# Mutating a nanobody against the chaperone NapD

The target was the chaperone NapD from Gammaproteobacteria.

Target sequence: MAAPTHISSLLVHVRPELLAAVKANLRQLEGLELHQESPQGKLVVVLETEHERHILARIEQINALPGVLNAALVYHELLEAEGDAE

Starting nanobody, numbered sequentially along the chain: QVQLVESGGGLVQAGGSLRLSCAASRRISSFATMAWFRQAPGKEREFVAKIIVALGLTTYGDSVKGRFTISRDKGKNTVYLQMDSLKPEDTAVYYCAARKHISRGLSEEDFDYWGQGTQVTVSS

Co-folded model of the target and the binder:
């Protein structure tokens, strides 16, 4: 059976003048979708991870990117395991 | 195995509304993303809308923003497409699609499971 997948949303606040650069760096991260952005530098980021501990590691990576002021977890949910379909 | 079955298509006058449903043979909460696509005769299949099932977060194609709404009901194991202010250009076969991962594109090849389609015809 496959381990459950964790789906999380983050609110990421970035310096607006660095928005394009932050977006480029975010798109290089695996299991990440930039869902929404604003010109004021508010981003909604969705993460797909295999373990809960990877959520914190991803938040640390995002906080370390040049131009990121803050990244915070908003919501977290497990996908059902693949075996439940069978 | 996964089956997706669309319903709710039909003939409607321009300016009208239709609601499409997509019933899944397994729990929709086992998918990361579900989506609607459409295909008009002689054209490539076009992205319409998607929803990140766990989060309820939605994305729309430019041609349908403000007119279409994707939603889901985990309890009924169904995804919906509410189509308002319909135009003749919306005439197409509408397909439900699903995948188990996020961080993919919005093209036909980026989705793993597909329904048979339901016809929507918008008359002027």
């Amino acid at each position: 059976m496959a381990a459950p997948t964790h789906i999380s949303s983050l609110l990421v606040h970035v310096r607006p003048e660095l928005l394009a650069a932050v977006k480029a760096n975010l798109r290089q991260l695996e299991g990440l979708e930039l869902h929404q952005e604003s010109p004021q530098g508010k981003l909604v980021v969705v993460l797909e991870t295999e373990h809960e501990r990877h959520i914190l590691a991803r938040i640390e990576q995002i906080n370390a990117l040049p131009g990121v002021l803050n990244a915070a977890l908003v919501y977290h949910e497990l996908l059902e395991a693949e075996g439940d379909a069978e | 195995q996964v089956q997706l079955v669309e319903s709710g298509g039909g003939l409607v006058q321009a300016g009208g509304s239709l609601r499409l449903s997509c019933a899944a043979s397994r729990r929709i909460s086992s998918f990361a993303t579900m989506a609607w696509f459409r295909q008009a005769p002689g054209k490539e299949r076009e992205f319409v809308a998607k929803i990140i099932v766990a989060l309820g977060l939605t994305t729309y194609g430019d041609s349908v923003k403000g007119r279409f709404t994707i939603s889901r009901d985990k309890g009924k194991n169904t995804v919906y497409l509410q189509m308002d202010s319909l135009k003749p250009e919306d005439t197409a076969v509408y397909y439900c699609a699903a995948r188990k991962h996020i961080s993919r594109g919005l093209s036909e090849e980026d989705f793993d499971y597909w329904g048979q389609g339901t016809q929507v015809t918008v008359s002027s």

All structures and binding effects described here were computed, and none was measured.

## R26K and I102L

The binder's Arg26, in CDR1, lay against target Ala85. Its Ile102, in CDR3, contacted target Val46, Leu47 and Glu48, with a backbone hydrogen bond to Glu48. With R26K and I102L, predicted binding held about steady, and the starting sequence remained the working design.

Lys26 formed a salt bridge with target Asp84, while Leu102 kept the isoleucine's contacts and added target Ile7. Both mutations preserved side-chain character, which probably explains the small effect.

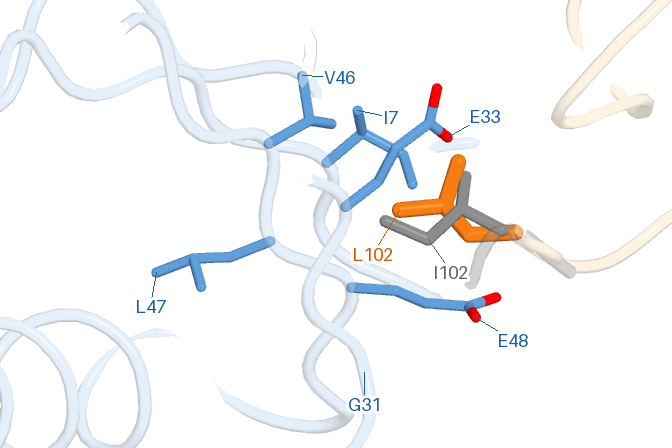
I102L beside target Ile7, Val46, Leu47 and Glu48, with the old side chain gray, the new one orange and target residues blue. Throughout, dashed lines are the polar contacts of just the one model drawn; the text goes by what most predictions agree on, which may be fewer bonds.

## L57Y and K100Y

Leu57, in CDR2, touched only target His35, and Lys100, in CDR3, made a salt bridge with target Glu82. Together, L57Y and K100Y tightened the predicted hold on NapD, and this mutant became the working design.

Tyr57 spread across target His35, Val44, Val46 and Ser9, hydrogen-bonding to the serine. Tyr100 only grazed target Thr5 and Glu48, and binder Ser29 lost its backbone hydrogen bond to target Glu80. A ring covering exposed strand residues, with a partner for its hydroxyl, plausibly outweighed those losses, though the mutations were not tested separately.

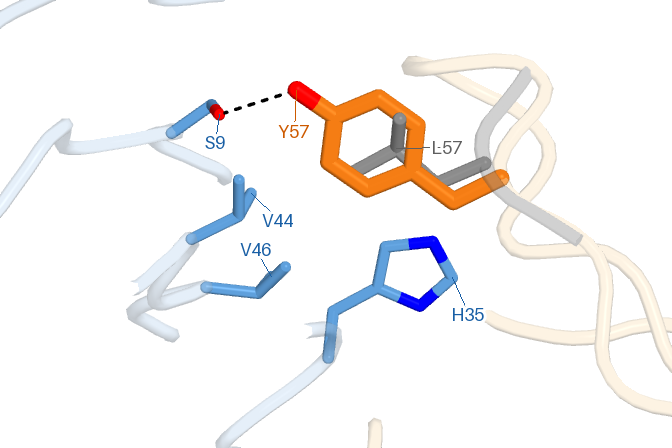
L57Y with target Ser9, His35, Val44 and Val46.

## Y100R and S103P

In CDR3, Tyr100 merely brushed target Thr5 and Glu48, and Ser103 had no lasting contact with NapD. Given Y100R and S103P, the model expected improved binding, and both were carried forward.

Arg100 skimmed target Thr5 and Leu79, and Pro103 made no persistent contact. Binder Ser29 regained its backbone bond to target Glu80, while Ile102 traded target Val46 and Leu47 for Ile7 and Glu33. The new side chains' contacts do not explain the gain. Arginine may suit the acidic surroundings, and proline may stiffen the loop.

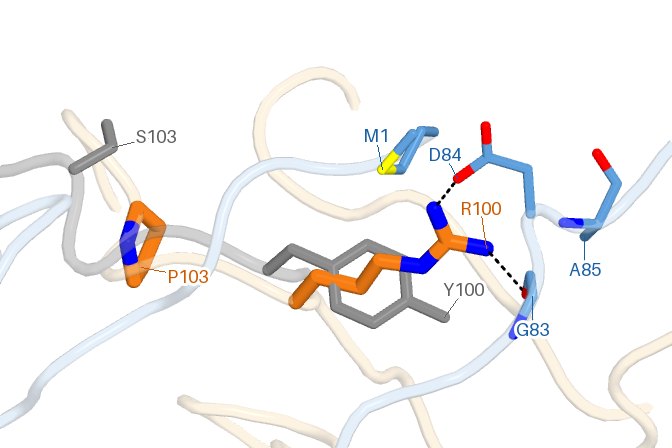
Y100R and S103P with target Met1, Gly83, Asp84 and Ala85.

## T59Y and H101N

Thr59, in CDR2, scarcely reached target His35, while His101, in CDR3, rested against target Glu48 and hydrogen-bonded to it. With T59Y and H101N, predicted binding moved upward, and both joined the working design.

Tyr59 lay against target Glu33 and His35, and Asn101 kept the histidine's interactions. Binder Ile52 let go of target Val46, and Ile102 of target Glu33. The added aromatic surface is the more visible explanation, but a contribution from the asparagine cannot be excluded.

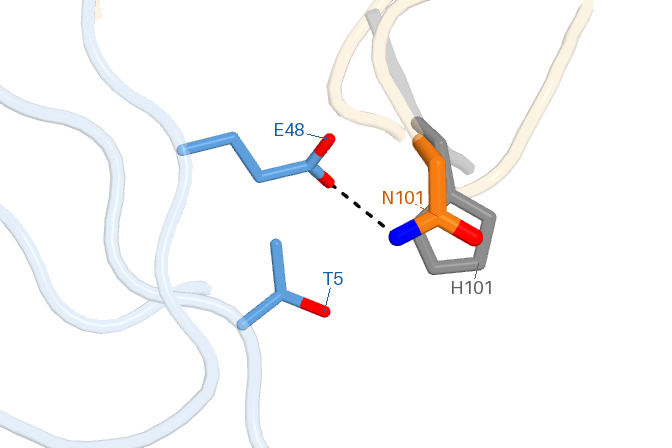
H101N with target Thr5 and Glu48.

## R27Y and Y59R

Arg27, in CDR1, formed a salt bridge with target Glu80, and Tyr59 covered target Glu33 and His35. R27Y with Y59R was predicted to disfavor complex formation strongly, and the working design was kept.

The mutant could not be placed reliably on NapD, so its contacts could not be read. Removing a charge pair and an aromatic contact at once may have been too costly.

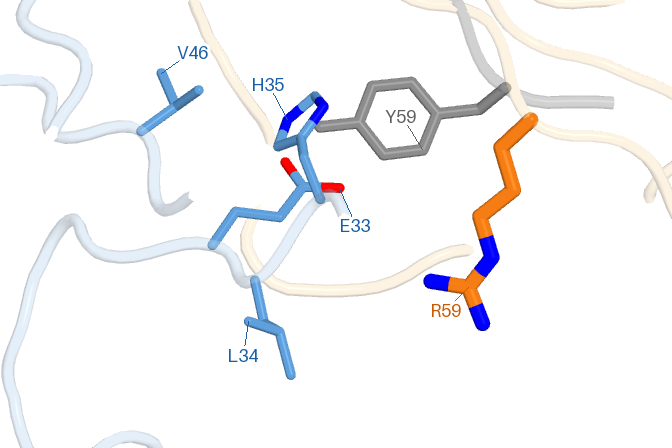
Y59R with target Glu33, Leu34, His35 and Val46.

## Y57L and N101H

Tyr57 spanned target Ser9, His35, Val44 and Val46, and Asn101 hydrogen-bonded to target Glu48. When Y57L and N101H restored the starting residues, predicted binding deteriorated relative to the working design, and neither was kept.

Leu57 reached only target His35, although binder Leu55 picked up target Ser8. Since His101 bonded to Glu48 just as asparagine had, losing the tyrosine's reach and its hydrogen bond to Ser9 seems the likelier cause.

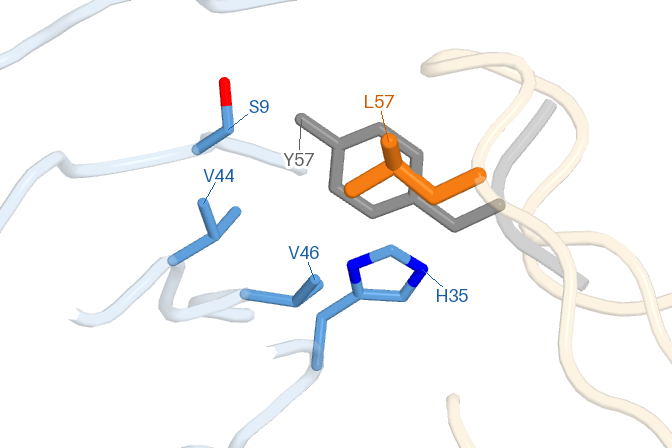
Y57L with target Ser9, His35, Val44 and Val46.

## Y57L and Y59T

The two CDR2 tyrosines shared target His35, with Tyr57 extending to target Ser9, Val44 and Val46, and Tyr59 to target Glu33. Y57L and Y59T left the modelled grip looser than the working design's, and were dropped.

Leu57 retained only His35, and Thr59 made glancing contact with Glu33 and His35. Binder Ile52 returned to target Val46 and Ile102 to target Glu33, apparently without replacing the surface the rings had covered.

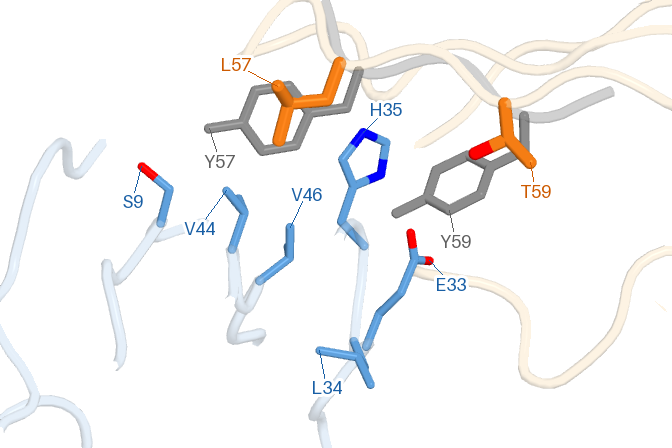
Y57L and Y59T with target Ser9, Glu33, His35, Val44 and Val46.

## S30G and L55F

Ser30, in CDR1, rested on target Glu80. Leu55, in CDR2, sat among target Ile7, Ser9, Val46 and Tyr75. For S30G with L55F, the model expected greatly diminished binding, so the working design stood.

Gly30 hardly met target Leu79 and Glu80. Phe55 gained target Ser8 but lost Val46, and neighboring binder Ala54 came off target Ile7. A flat ring may fit this largely hydrophobic patch less well than a branched leucine, and glycine may also have loosened CDR1.

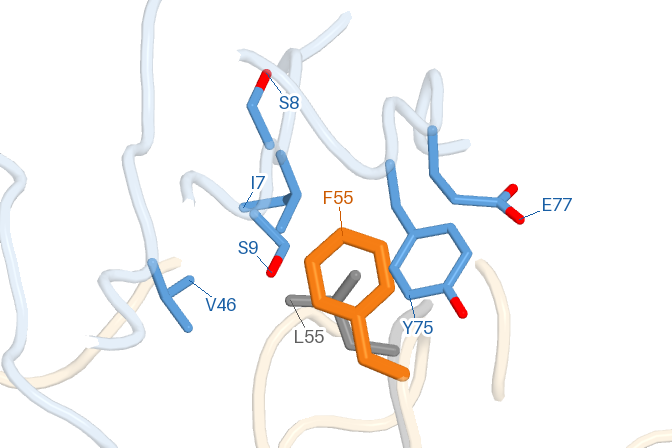
L55F with target Ile7, Ser8, Ser9, Val46 and Tyr75.

## L55F and R100E

Leu55 occupied the patch formed by target Ile7, Ser9, Val46 and Tyr75. In the working design as now modelled, Arg100 hydrogen-bonded to the backbone of target Glu80 and lay against target Glu82. With L55F and R100E, predicted binding went sharply downward, and the mutant was set aside.

Phe55 added target Ser8 and Glu77 but again missed Val46, and binder Ala54 again left Ile7. Glu100 only brushed target Glu48 and Leu79. The salt bridges from binder Arg27 to target Glu80 and from framework Lys74 to target Glu77 both disappeared. Repulsion between the new carboxylate and NapD's acidic tail could have compounded a poor fit at position 55.

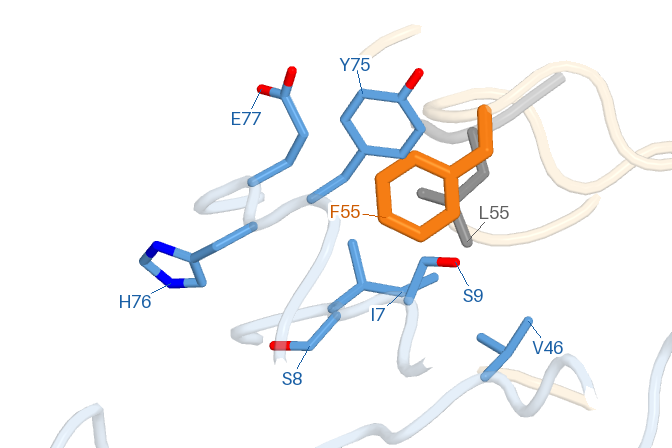
L55F with target Ile7, Ser8, Ser9, Val46, Tyr75 and Glu77.

## L55A and Y57I

Leu55 and Tyr57 both contacted target Ser9 and Val46, with the leucine also reaching target Ile7 and Tyr75, and the tyrosine target His35 and Val44. L55A with Y57I was predicted to weigh heavily against complex formation, and was not adopted.

No dependable binding arrangement emerged. Shrinking both side chains presumably removed much of CDR2's hydrophobic contact, along with the hydroxyl that bonded to Ser9.

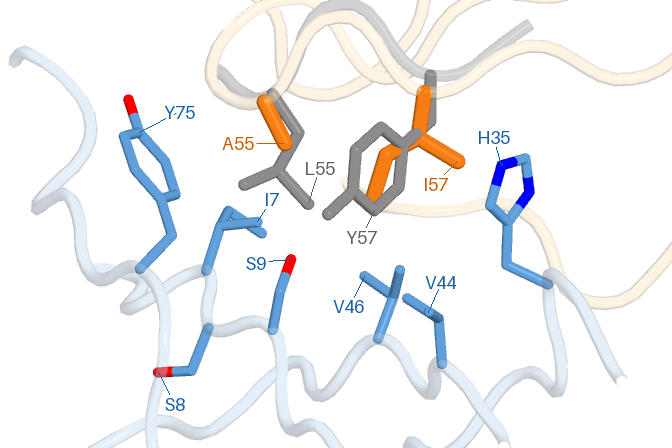
L55A and Y57I with target Ile7, Ser9, His35, Val44, Val46 and Tyr75.

## R27S and F31S

In CDR1, Arg27 paired with target Glu80, while Phe31 only grazed target Leu79. With R27S and F31S, predicted binding fell far below that of the working design, which was retained.

Ser27 had no stable partner, and Ser31 still brushed Leu79. Binder Arg100 also lost its bond to the Glu80 backbone, so two links to that glutamate were gone. Phe31 might additionally support the loop's shape, a role its target contacts would not reveal.

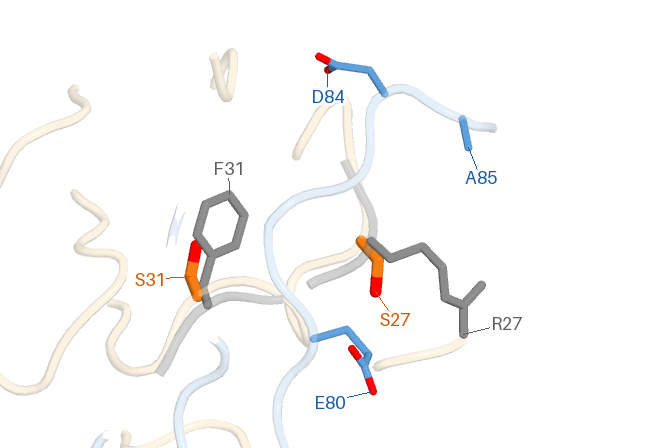
R27S and F31S with target Glu80, Asp84 and Ala85.

## Y59T and N101R

Tyr59 lay over target Glu33 and His35, and Asn101 hydrogen-bonded to target Glu48. Y59T and N101R left the predicted hold much looser, and neither was carried forward.

Thr59 made only slight contact with His35. Arg101 formed salt bridges with target Glu48 and Glu50, but neighboring binder Arg100 lost its bond to the backbone of target Glu80. The new charge pairs evidently did not compensate, perhaps because exposed salt bridges yield little after shedding water, or because the long side chain disturbed CDR3.

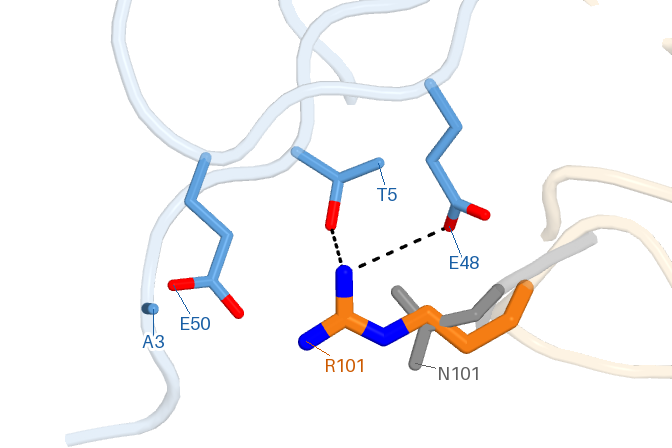
N101R with target Ala3, Thr5, Glu48 and Glu50.

## L55S and Y59Q

Leu55 nestled against target Ile7, Ser9, Val46 and Tyr75, and Tyr59 against target Glu33 and His35. Given L55S and Y59Q, the model expected far weaker binding, and the working design stayed.

The position of this mutant on NapD was too uncertain to interpret. A small polar serine is probably a poor partner for isoleucine and valine, and glutamine offers no ring to lay against His35.

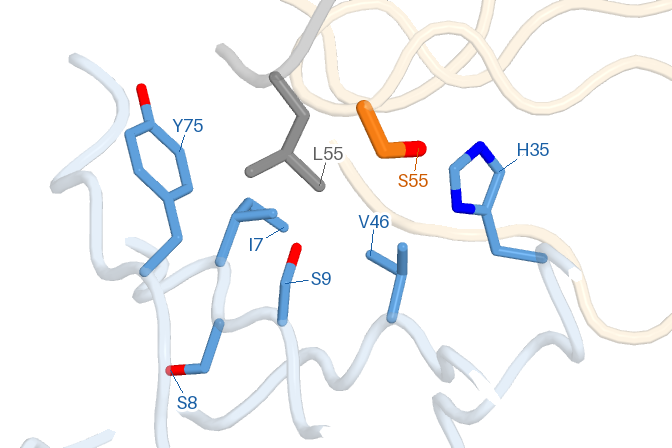
L55S with target Ile7, Ser9, His35, Val46 and Tyr75.

## R27N and L55P

Arg27 made its salt bridge to target Glu80, and Leu55 contacted target Ile7, Ser9, Val46 and Tyr75. The predicted direction for R27N with L55P was steeply downward, and both were discarded.

Asn27 found no consistent contact. Pro55 kept Ile7 and Tyr75 but not Ser9 or Val46, while binder Ala54 gained contact and a backbone hydrogen bond with Tyr75. That adjustment apparently could not offset the missing charge and the shorter hydrophobic reach.

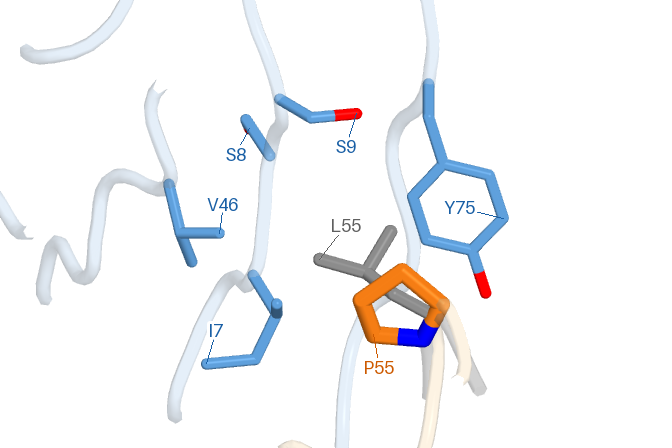
L55P with target Ile7, Ser9, Val46 and Tyr75.

## F31V and Y57R

Phe31 lightly touched target Leu79, while Tyr57 bonded to target Ser9 and covered target His35, Val44 and Val46. F31V with Y57R was expected to make complex formation much less favorable, and the working design was unchanged.

The model gave no trustworthy arrangement for the pair of proteins. A charged group over two valines would plausibly be costly, though the smaller residue at position 31 may share the blame.

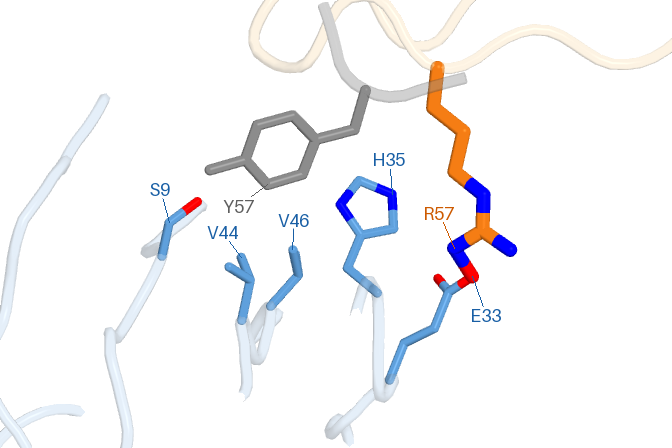
Y57R with target Ser9, Glu33, His35, Val44 and Val46.

## S29Y and Y59R

Ser29, in CDR1, lay against target Glu80 and shared a backbone-to-backbone hydrogen bond with it. Tyr59 contacted target Glu33 and His35. With S29Y and Y59R, predicted binding deteriorated severely, and the mutant was not kept.

Tyr29 preserved both interactions with Glu80. Arg59 hydrogen-bonded to the backbone of target Leu34, without pairing with Glu33 or covering His35, and binder Lys74 lost its salt bridge to target Glu77. Losing the ring at 59 is a reasonable explanation, although the added bulk at 29 may have mattered too.

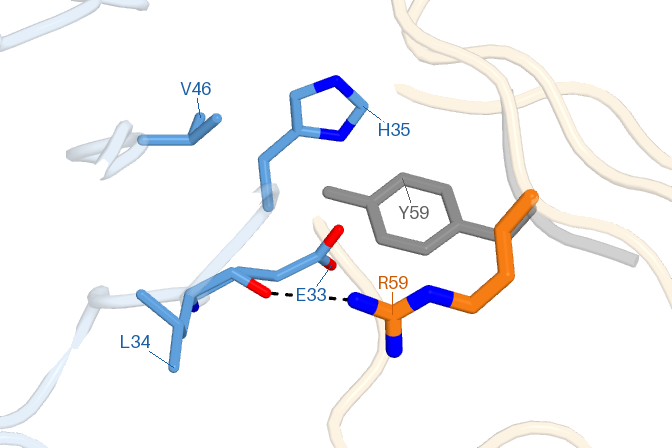
Y59R with target Glu33, Leu34, His35 and Val46.

## L55A and R104K

Leu55 bridged target Ile7, Ser9, Val46 and Tyr75, and Arg104, in CDR3, formed a salt bridge with target Glu30. L55A and R104K left the computed hold far looser than the working design's, and were rejected.

Ala55 retained only Tyr75, to which binder Ala54 added a backbone hydrogen bond. Lys104 kept the positive charge but no lasting contact. Alanine was probably too short for the patch, and lysine may lack the reach or geometry that let arginine engage Glu30.

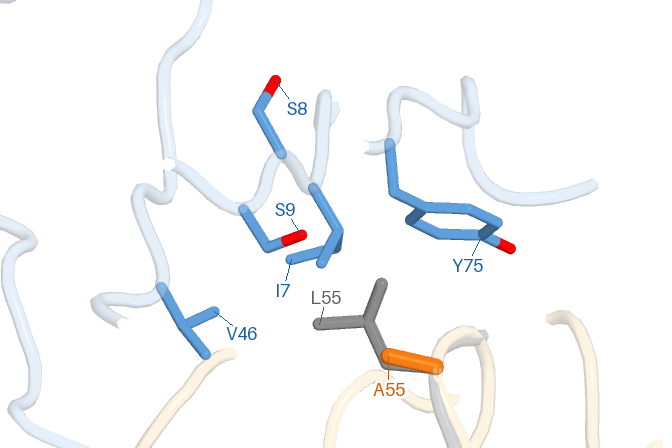
L55A with target Ile7, Ser9, Val46 and Tyr75.

## The final design and what NapD favors

The best design was the one reached with T59Y and H101N. It carried L57Y, T59Y, K100R, H101N and S103P relative to the start, with far better predicted binding and a confidently modelled interface.

Final sequence: QVQLVESGGGLVQAGGSLRLSCAASRRISSFATMAWFRQAPGKEREFVAKIIVALGYTYYGDSVKGRFTISRDKGKNTVYLQMDSLKPEDTAVYYCAARRNIPRGLSEEDFDYWGQGTQVTVSS

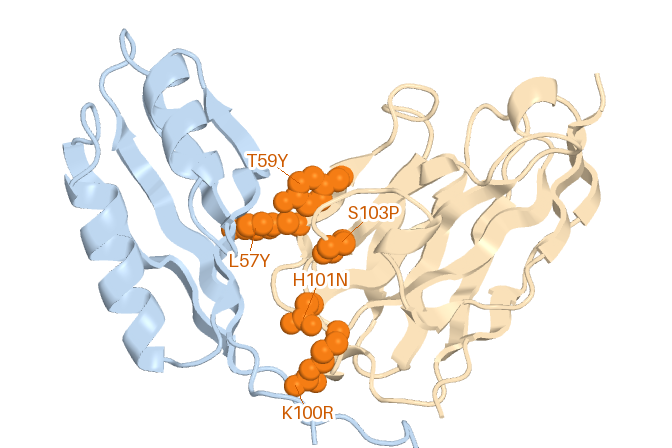
The whole final complex, with NapD pale blue, the binder pale orange and side chains that differ from the start as orange spheres.

Mutations always came in pairs, so preferences at single positions are inferences. On NapD's strands, the predictions favor broad, uncharged contact from CDR2. That means leucine at binder position 55 against target Ile7, Val46 and Tyr75, tyrosine at 57 covering target His35, Val44 and Val46 and bonding to Ser9, and tyrosine at 59 over target Glu33 and His35.

Around that core, they favor positive residues facing the target's glutamates: binder Arg27 and Arg100 at Glu80, Arg26 at Glu82, Arg104 at Glu30, Lys50 at Glu33 and Lys74 at Glu77. Binder Ser29 and Ser30 also engaged Glu80. Target Glu48 was served by a compact hydrogen-bonding residue, binder Asn101, and by the backbone of Ile102, while Pro103 may help shape that loop.

The predictions argue against smaller, polar or aromatic replacements for Leu55, giving up either CDR2 tyrosine, removing the charge at 27 or reversing it at 100. Nor do they favor positive charge everywhere: despite NapD's acidity, every mutant with arginine at 57, 59 or 101 was predicted to bind far worse.